# Nanobody mutations at the surface of an ArsR family regulator

A protein surface that mixes charged, aromatic and aliphatic groups poses a problem of balance: a binder must cover nonpolar atoms without crowding them or stripping polar groups of their partners. Here the surface belongs to an ArsR family transcriptional regulator from Pseudonocardiaceae, and the binder is a 115-residue nanobody. Structures and outcomes are computed rather than measured, with each mutation's effect inferred from a prediction of interface quality.

Target sequence: METDELGRLLFGRPCRLKLALWILDHPQRRFYQSEPPSDVIAQSAVGVELRRLASLGMLTESSGKERRRIYYDRTDSSLWSIIEAARRSLER

Starting nanobody: EVQLVESGGGLVQAGESLRLSCAASGSLSSMNTYGWYRQPPGKQREGVAAIYSNDNAAYAESVKGRFAISKANAKNTVYLQMNSLRPEDTAVYYCKVTRGVRRYWGQGTQVTVSS

Predicted starting complex, target first:
């Protein structure tokens, strides 16, 4: 099973699994909203999808003092284990 | 499928530079994320730098301004330029490449920075 097909069937959209994996593989917990590349998620969708993850408690949103960028921090939510389980299923 | 071999490690003095290389079997242009991680003595592995398909890079705060990640797809190689090295940069450095869910790790190269 391919990553996009698992993302579509389990999460409703291929980008949802890809974005979550990109966040887990980021060298830091913090990243900015437009940082994910377009082969992970289209920029037109990234804001909505990051807000979904924040609503689940998987991310926290913050703004810089000058409000130049929106930042997110990956949390220690147990829901991240669902993403790791999806990864393990595809790695075999 | 993809094998990664790091090179360029060694023993250097504080303040000096090293350039690490990670040679891959296969095309790097098809990979999503290219990165360097390190494991200091007695500590867990930590992220150092990543470069994405769009050539944007991310760095750990402790290395910002001193380290630079780059890739040369024609040579199937990812590099880490490490300037102004400090004793706390001492670690085994690992190359990591991801494609979708798949993660590929190198064997590691030792970097030792003496004061």
């Amino acid at each position: 099973m391919e990553t996009d097909e698992l993302g579509r069937l389990l999460f409703g959209r291929p980008c949802r699994l890809k974005l979550a994996l990109w966040i887990l593989d980021h060298p830091q917990r913090r990243f900015y909203q437009s940082e994910p590349p377009s082969d992970v998620i289209a920029q037109s969708a990234v804001g909505v999808e990051l807000r979904r993850l924040a609503s689940l408690g998987m991310l926290t949103e913050s703004s810089g003092k000058e409000r130049r960028r929106i930042y997110y921090d990956r949390t220690d939510s147990s829901l991240w284990s669902i993403i790791e389980a999806a990864r393990r299923s595809l790695e075999r | 499928e993809v094998q990664l071999v790091e090179s360029g490690g060694g023993l250097v003095q504080a303040g000096e530079s090293l350039r690490l290389s990670c040679a891959a079997s296969g095309s790097l242009s098809s990979m999503n994320t290219y990165g360097w991680y390190r494991q200091p003595p007695g500590k867990q592995r930590e992220g150092v730098a990543a470069i994405y398909s769009n050539d944007n890079a991310a760095y750990a705060e402790s290395v910002k301004g001193r380290f630079a990640i780059s890739k040369a797809n024609a040579k199937n190689t990812v590099y880490l330029q490490m300037n102004s090295l400090r004793p706390e940069d001492t670690a085994v450095y690992y190359c990591k490449v991801t494609r979708g869910v798949r993660r590929y790790w190198g064997q590691g190269t030792q970097v030792t920075v003496s004061s």

Residues are numbered sequentially along each chain, not by an antibody convention. Each step mutates the template, the best design so far, and is compared with it.

## Y52F

Tyr52 lies in the nanobody's CDR2 and has no assignable contacts, since the starting design cannot be placed reliably on the target. With phenylalanine here, the design is a far better predicted binder and becomes the template. Phe52 rests against target Trp22 and His26. Only a hydroxyl has been removed, which suggests that this aromatic patch welcomes a ring but not a polar tip.

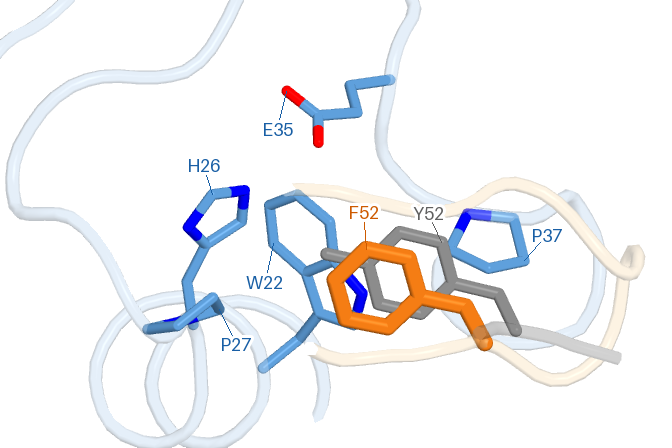
Y52F, with the old side chain in gray, the new one in orange, and target Trp22, His26, Pro27, Glu35 and Pro37 in blue. Dashes in these pictures mark polar contacts in a single prediction; the text follows the consensus of the predictions, so the two can differ.

## N54D

Asn54, also in CDR2, lies against target Pro37. Aspartate scores about level with the template, which stays unchanged. Asp54 keeps the proline contact, and its nearly identical shape probably matters more than its added charge.

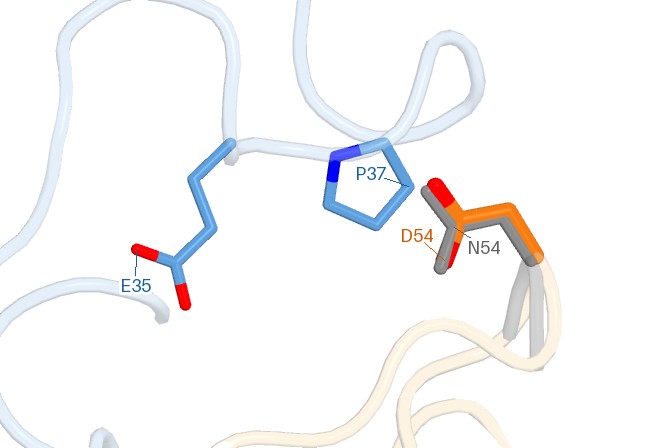
N54D beside target Glu35 and Pro37.

## G100D

In CDR3, Gly100 only grazes target Thr3 and Leu21. Predicted binding is essentially unchanged by aspartate, and the mutation is not kept. Asp100 just brushes target Lys18. Binder Glu61 gains a hydrogen bond to target Gln28, and binder Arg102 moves its hydrogen bond from the backbone of target Glu91 to that of Leu90, with no evident net benefit.

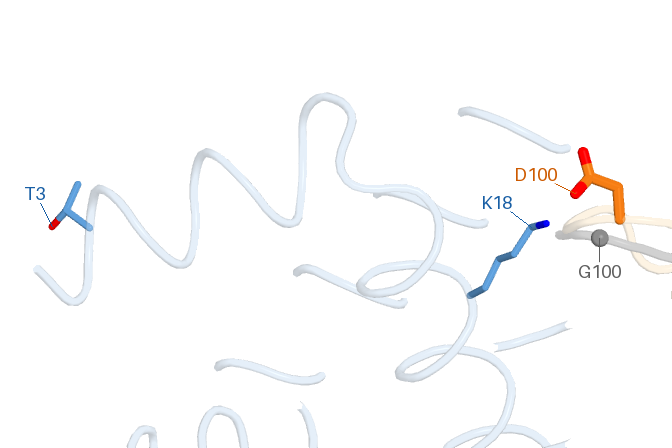
G100D with target Thr3 and Lys18.

## Y59I

Tyr59 of CDR2 makes marginal contact with target Gln28. On mutation to isoleucine the modelled interface improves, and Y59I joins the template. Ile59 has no persistent target contact, but neighbouring Ala60 now meets Gln28, while binder Val101 loses its packing against target Arg87. The benefit may be indirect, with the smaller residue letting the adjacent chain settle closer.

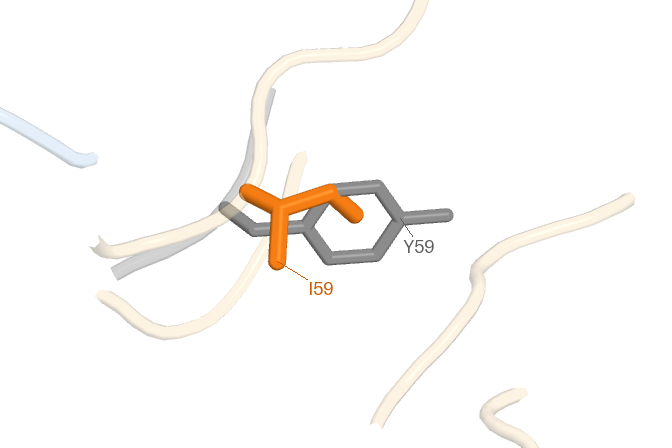
Y59I, with no target residue near enough to be drawn.

## S53G

Ser53 in CDR2 forms a hydrogen bond with target Asp39. The glycine variant is predicted to bind much worse and is discarded. Gly53 merely skims target Pro37 and Asp39. A hydroxyl is a good donor for a carboxylate, and its loss is the likely cause, perhaps compounded by a more flexible loop.

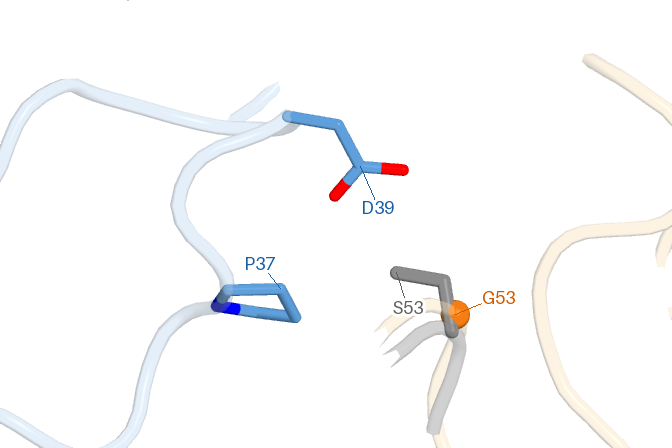
S53G near target Pro37 and Asp39.

## R102S

Arg102 of CDR3 lies along target Glu91 and hydrogen-bonds to its backbone. Serine gives a poorer predicted binder, so arginine stays. Ser102 makes no lasting contact, presumably because it is too short to reach the end of the target's last helix.

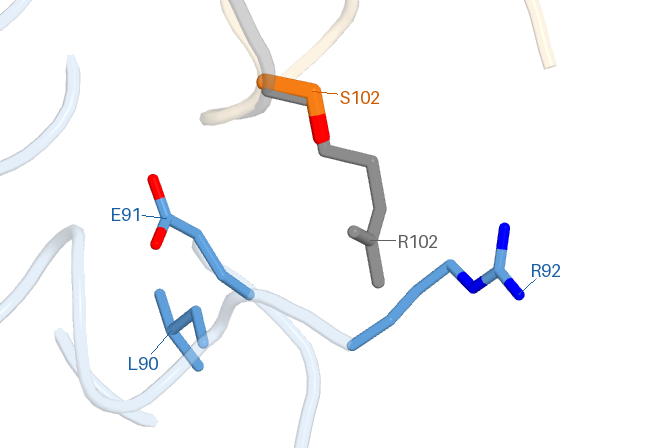
R102S with target Leu90, Glu91 and Arg92.

## R103W

CDR3 residue Arg103 forms salt bridges with target Glu84 and Glu91, and rests against Arg87 despite their like charges. When tryptophan replaces it, the modelled interface deteriorates sharply, and the template is retained.

Trp103 lies against target Leu21 and Glu91 in a shifted pose. Binder Glu61 gains a hydrogen bond to target Gln28, but Ala60 loses its contact there, Val101 loses its hold on target Arg87 and Glu91, and binder Lys96 comes close to the similarly charged Arg87. Nonpolar bulk seems a poor substitute for charge pairing with these glutamates.

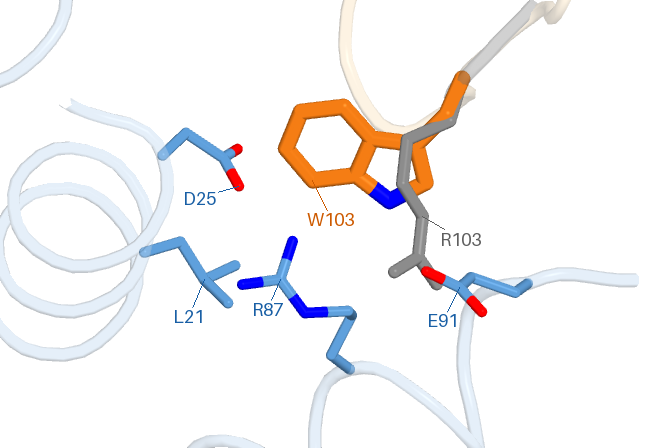
R103W, with the old binder overlaid on the new pose, among target Leu21, Asp25, Arg87 and Glu91.

## F52L

Phe52 contacts target Trp22 and His26. Leucine, also nonpolar but not aromatic, scores far below the template and is dropped. The nanobody no longer has a reliable placement. Hydrophobicity alone thus appears insufficient, and the flat face of a ring probably fits these aromatic partners better.

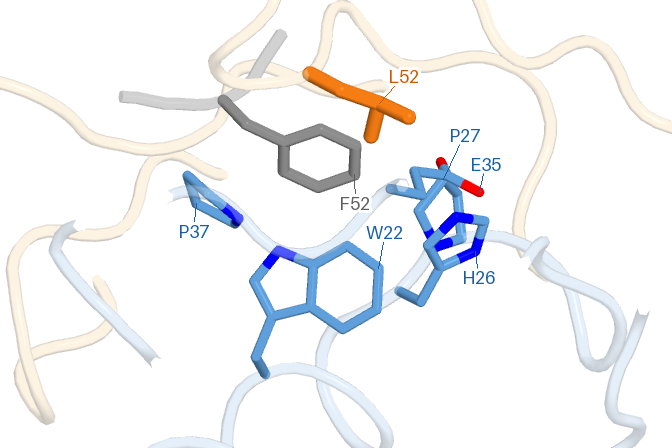
F52L with target Trp22, His26, Pro27, Glu35 and Pro37.

## K96E

Lys96, at the base of CDR3, forms a salt bridge with target Asp25. Reversing its charge yields a much poorer predicted binder, which is set aside. Glu96 has no stable partner, and binder Tyr37 loses its hydrogen bond to the Asp25 backbone. The Ala60 contact with target Gln28 and the Val101 hydrogen bond to target Arg87 also disappear. New packing by binder Met31, Ala58 and Val101 does not compensate. Repulsion between the carboxylates plausibly unsettles the wider interface.

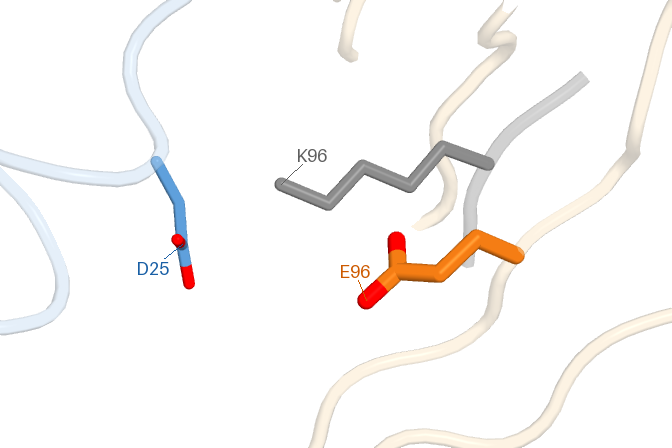
K96E and target Asp25.

## V101G

Val101 in CDR3 touches target Thr3, Leu90 and Glu91, and its backbone hydrogen-bonds to Arg87. With glycine the nanobody is predicted to bind better, and this design becomes the template.

Gly101 keeps the bond to Arg87, and the Gly100 backbone gains one to target Thr3. Binder Arg102 now lies against target Leu90 and bonds to its backbone instead of that of Glu91. Removing the side chain probably lets the loop bend or approach more closely, outweighing the lost packing.

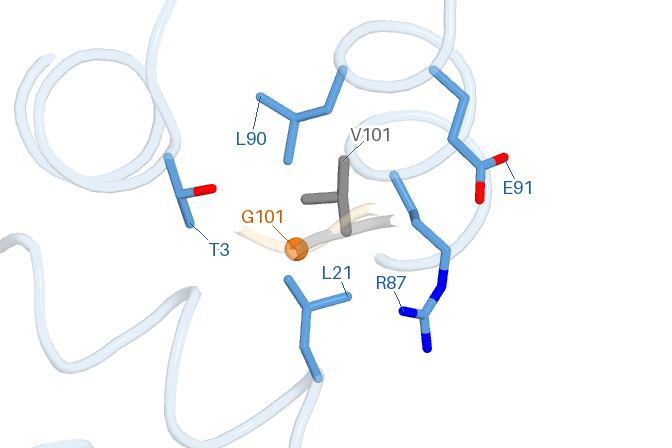
V101G among target Thr3, Leu21, Arg87, Leu90 and Glu91.

## A50W

Ala50 of CDR2 sits against target Pro27. The tryptophan variant scores well below the template, a large loss, and is not adopted. Yet Trp50 touches target Trp22, Asp25, His26 and Pro27 and hydrogen-bonds to the Asp25 backbone, while binder Arg103 gains packing against target Glu91. These contacts do not explain the result, though the large ring may crowd a space suited to a methyl group.

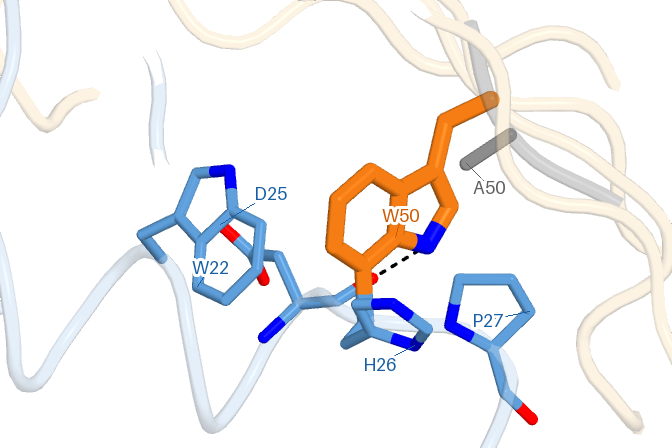
A50W with target Trp22, Asp25, His26 and Pro27.

## S53L

Ser53, the hydrogen-bond partner of target Asp39, is now changed to leucine. The modelled interface deteriorates greatly, so serine remains. Leu53 presses a nonpolar group against Asp39, and binder Phe52 loses contact with target His26. Since a smaller and a larger replacement both fare badly, the missing hydroxyl is the simplest shared explanation.

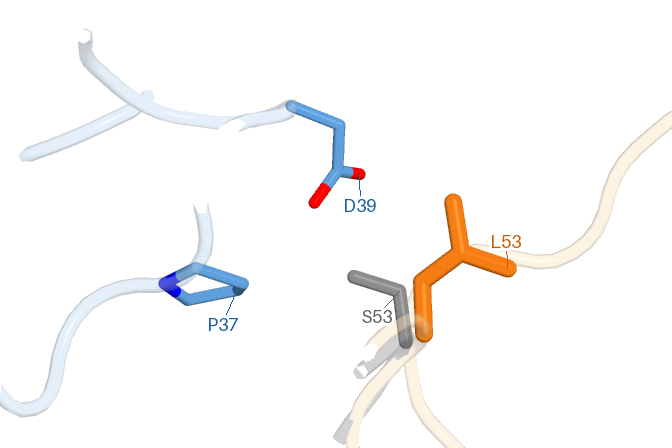
S53L beside target Pro37 and Asp39.

## F52Y

This step restores the original tyrosine in place of Phe52, which rests on target Trp22 and His26. The result is a far poorer predicted binder, and phenylalanine is kept. Tyr52 still touches Trp22 but trades His26 for Glu35 and Pro37. Binder Met31 reaches target Asp39, while Asn54 leaves target Pro37, and Gly101 and Arg102 lose their hydrogen bonds to target Arg87 and Leu90. The hydroxyl apparently displaces the ring, with effects extending to CDR3.

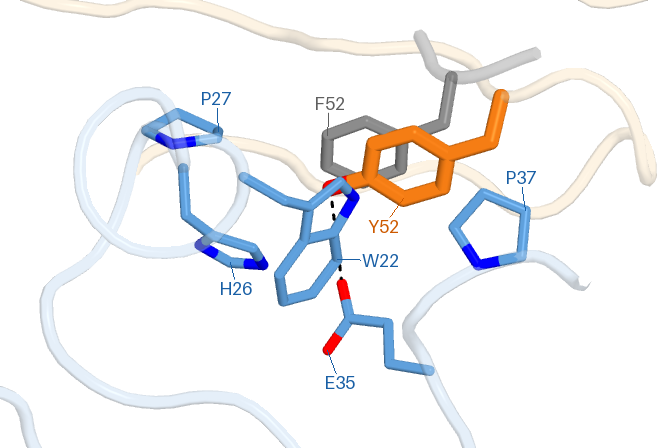
F52Y with target Trp22, His26, Pro27, Glu35 and Pro37.

## G100Q

The backbone of Gly100 now hydrogen-bonds to target Thr3. Glutamine is predicted to bind about equally well, and the template stands. Gln100 preserves that bond, which requires no particular side chain. Together with the earlier aspartate result, this suggests a position with room for polar substitutions.

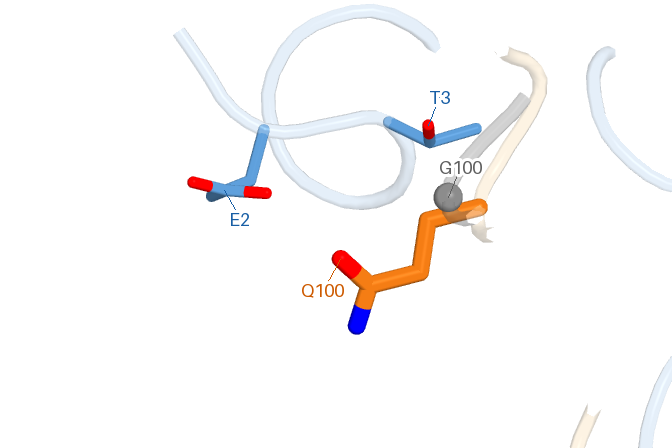
G100Q near target Glu2 and Thr3.

## G101L

Gly101 engages target Arg87 through a backbone hydrogen bond. With leucine, the design scores far below the template and is not carried forward. Leu101 contacts target Thr3, Leu21, Arg87 and Leu90, and binder Met31 meets target Asp39. However, the backbone bonds from positions 100 and 101 vanish, as does the packing of Arg102 against target Leu90 and Glu91. As with valine, bulk here seems to hinder the loop's close approach.

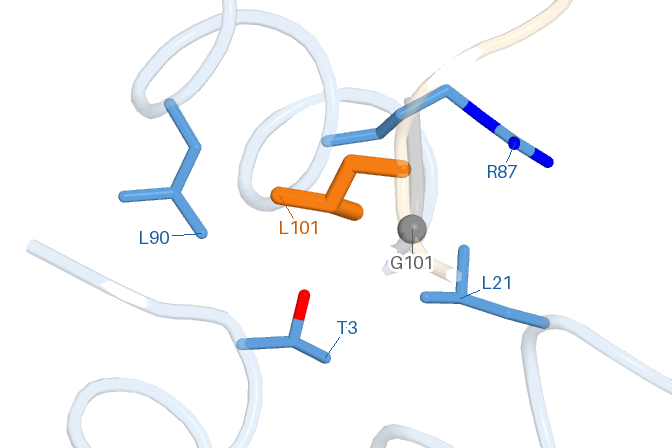
G101L among target Thr3, Leu21, Arg87 and Leu90.

## R102D

Arg102 lies against target Leu90 and Glu91 and hydrogen-bonds to the Leu90 backbone. The aspartate variant is predicted to bind far worse and is rejected. No dependable pose remains. Like serine, aspartate lacks arginine's reach, and it probably adds repulsion from Glu91 and the exposed carbonyls at the helix end.

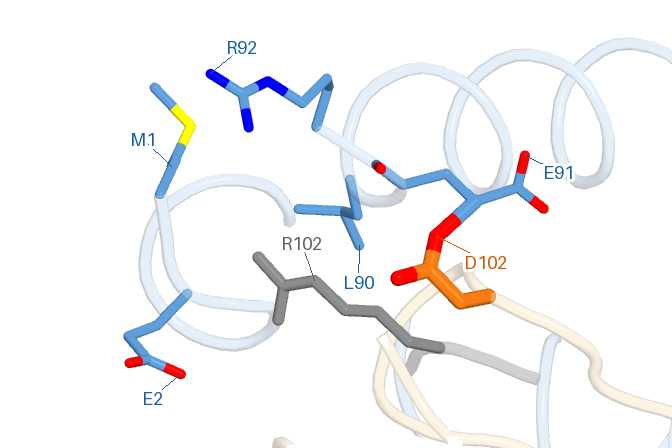
R102D with target Met1, Glu2, Leu90, Glu91 and Arg92.

## N54T

Asn54, resting against target Pro37, is mutated to threonine. The modelled interface deteriorates substantially, leaving the template as it was. Thr54 still touches Pro37, but binder Phe52 shifts from target His26 to Pro37. Because aspartate is tolerated, the cause may be threonine's β-branching, which disfavors turn conformations open to asparagine and aspartate.

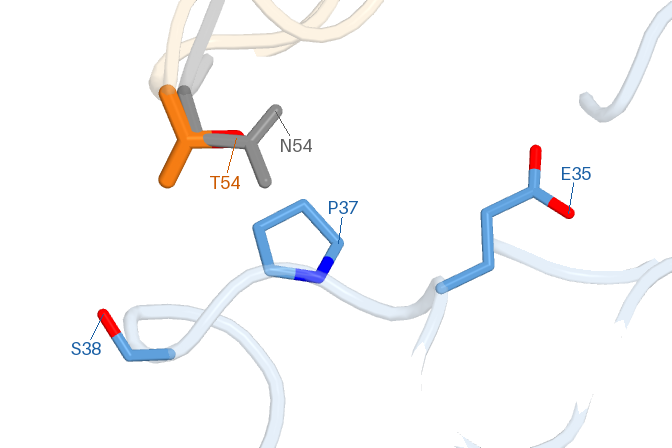
N54T beside target Glu35, Pro37 and Ser38.

## The resulting design

The best design carries Y52F, Y59I and V101G. It is a far better predicted binder than the starting nanobody, and its interface is modelled with confidence.

Final nanobody: EVQLVESGGGLVQAGESLRLSCAASGSLSSMNTYGWYRQPPGKQREGVAAIFSNDNAAIAESVKGRFAISKANAKNTVYLQMNSLRPEDTAVYYCKVTRGGRRYWGQGTQVTVSS

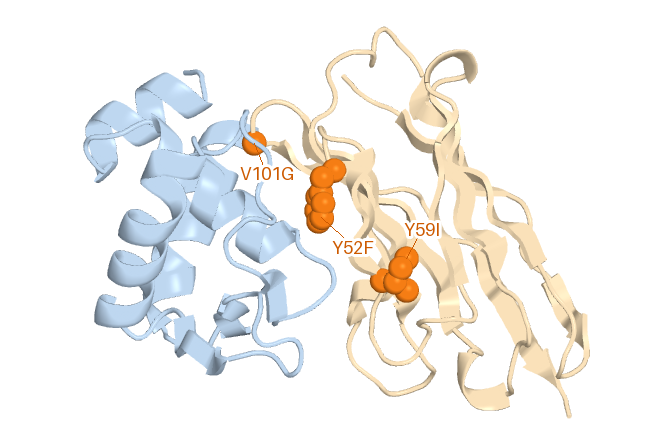
The whole final complex, with the target in pale blue, the binder in pale orange, and side chains that differ from the start as orange spheres.

## What this target wants from a binder

Around CDR2, the predictions favor phenylalanine at binder position 52 against target Trp22 and His26, serine at 53 for target Asp39, and asparagine or aspartate at 54 beside target Pro37. A small residue at 50 suits target Pro27, and isoleucine is preferred to tyrosine at 59. Binder Tyr37, Ala58, Ala60 and Glu61 add contacts along target residues 25 to 28, though they are not varied here.

In CDR3, the predictions favor long, positively charged side chains: Lys96 for target Asp25, Arg102 for the helix end at Leu90 and Glu91, and Arg103 for Glu84 and Glu91. Glycine is preferred at 101, where the backbone bonds to target Arg87, while position 100 tolerates aspartate or glutamine.

The predictions argue against tyrosine or leucine at 52, loss of the hydroxyl at 53, threonine at 54, removal or reversal of these positive charges, and bulk at 50 or 101, even when the larger side chain touches more of the target.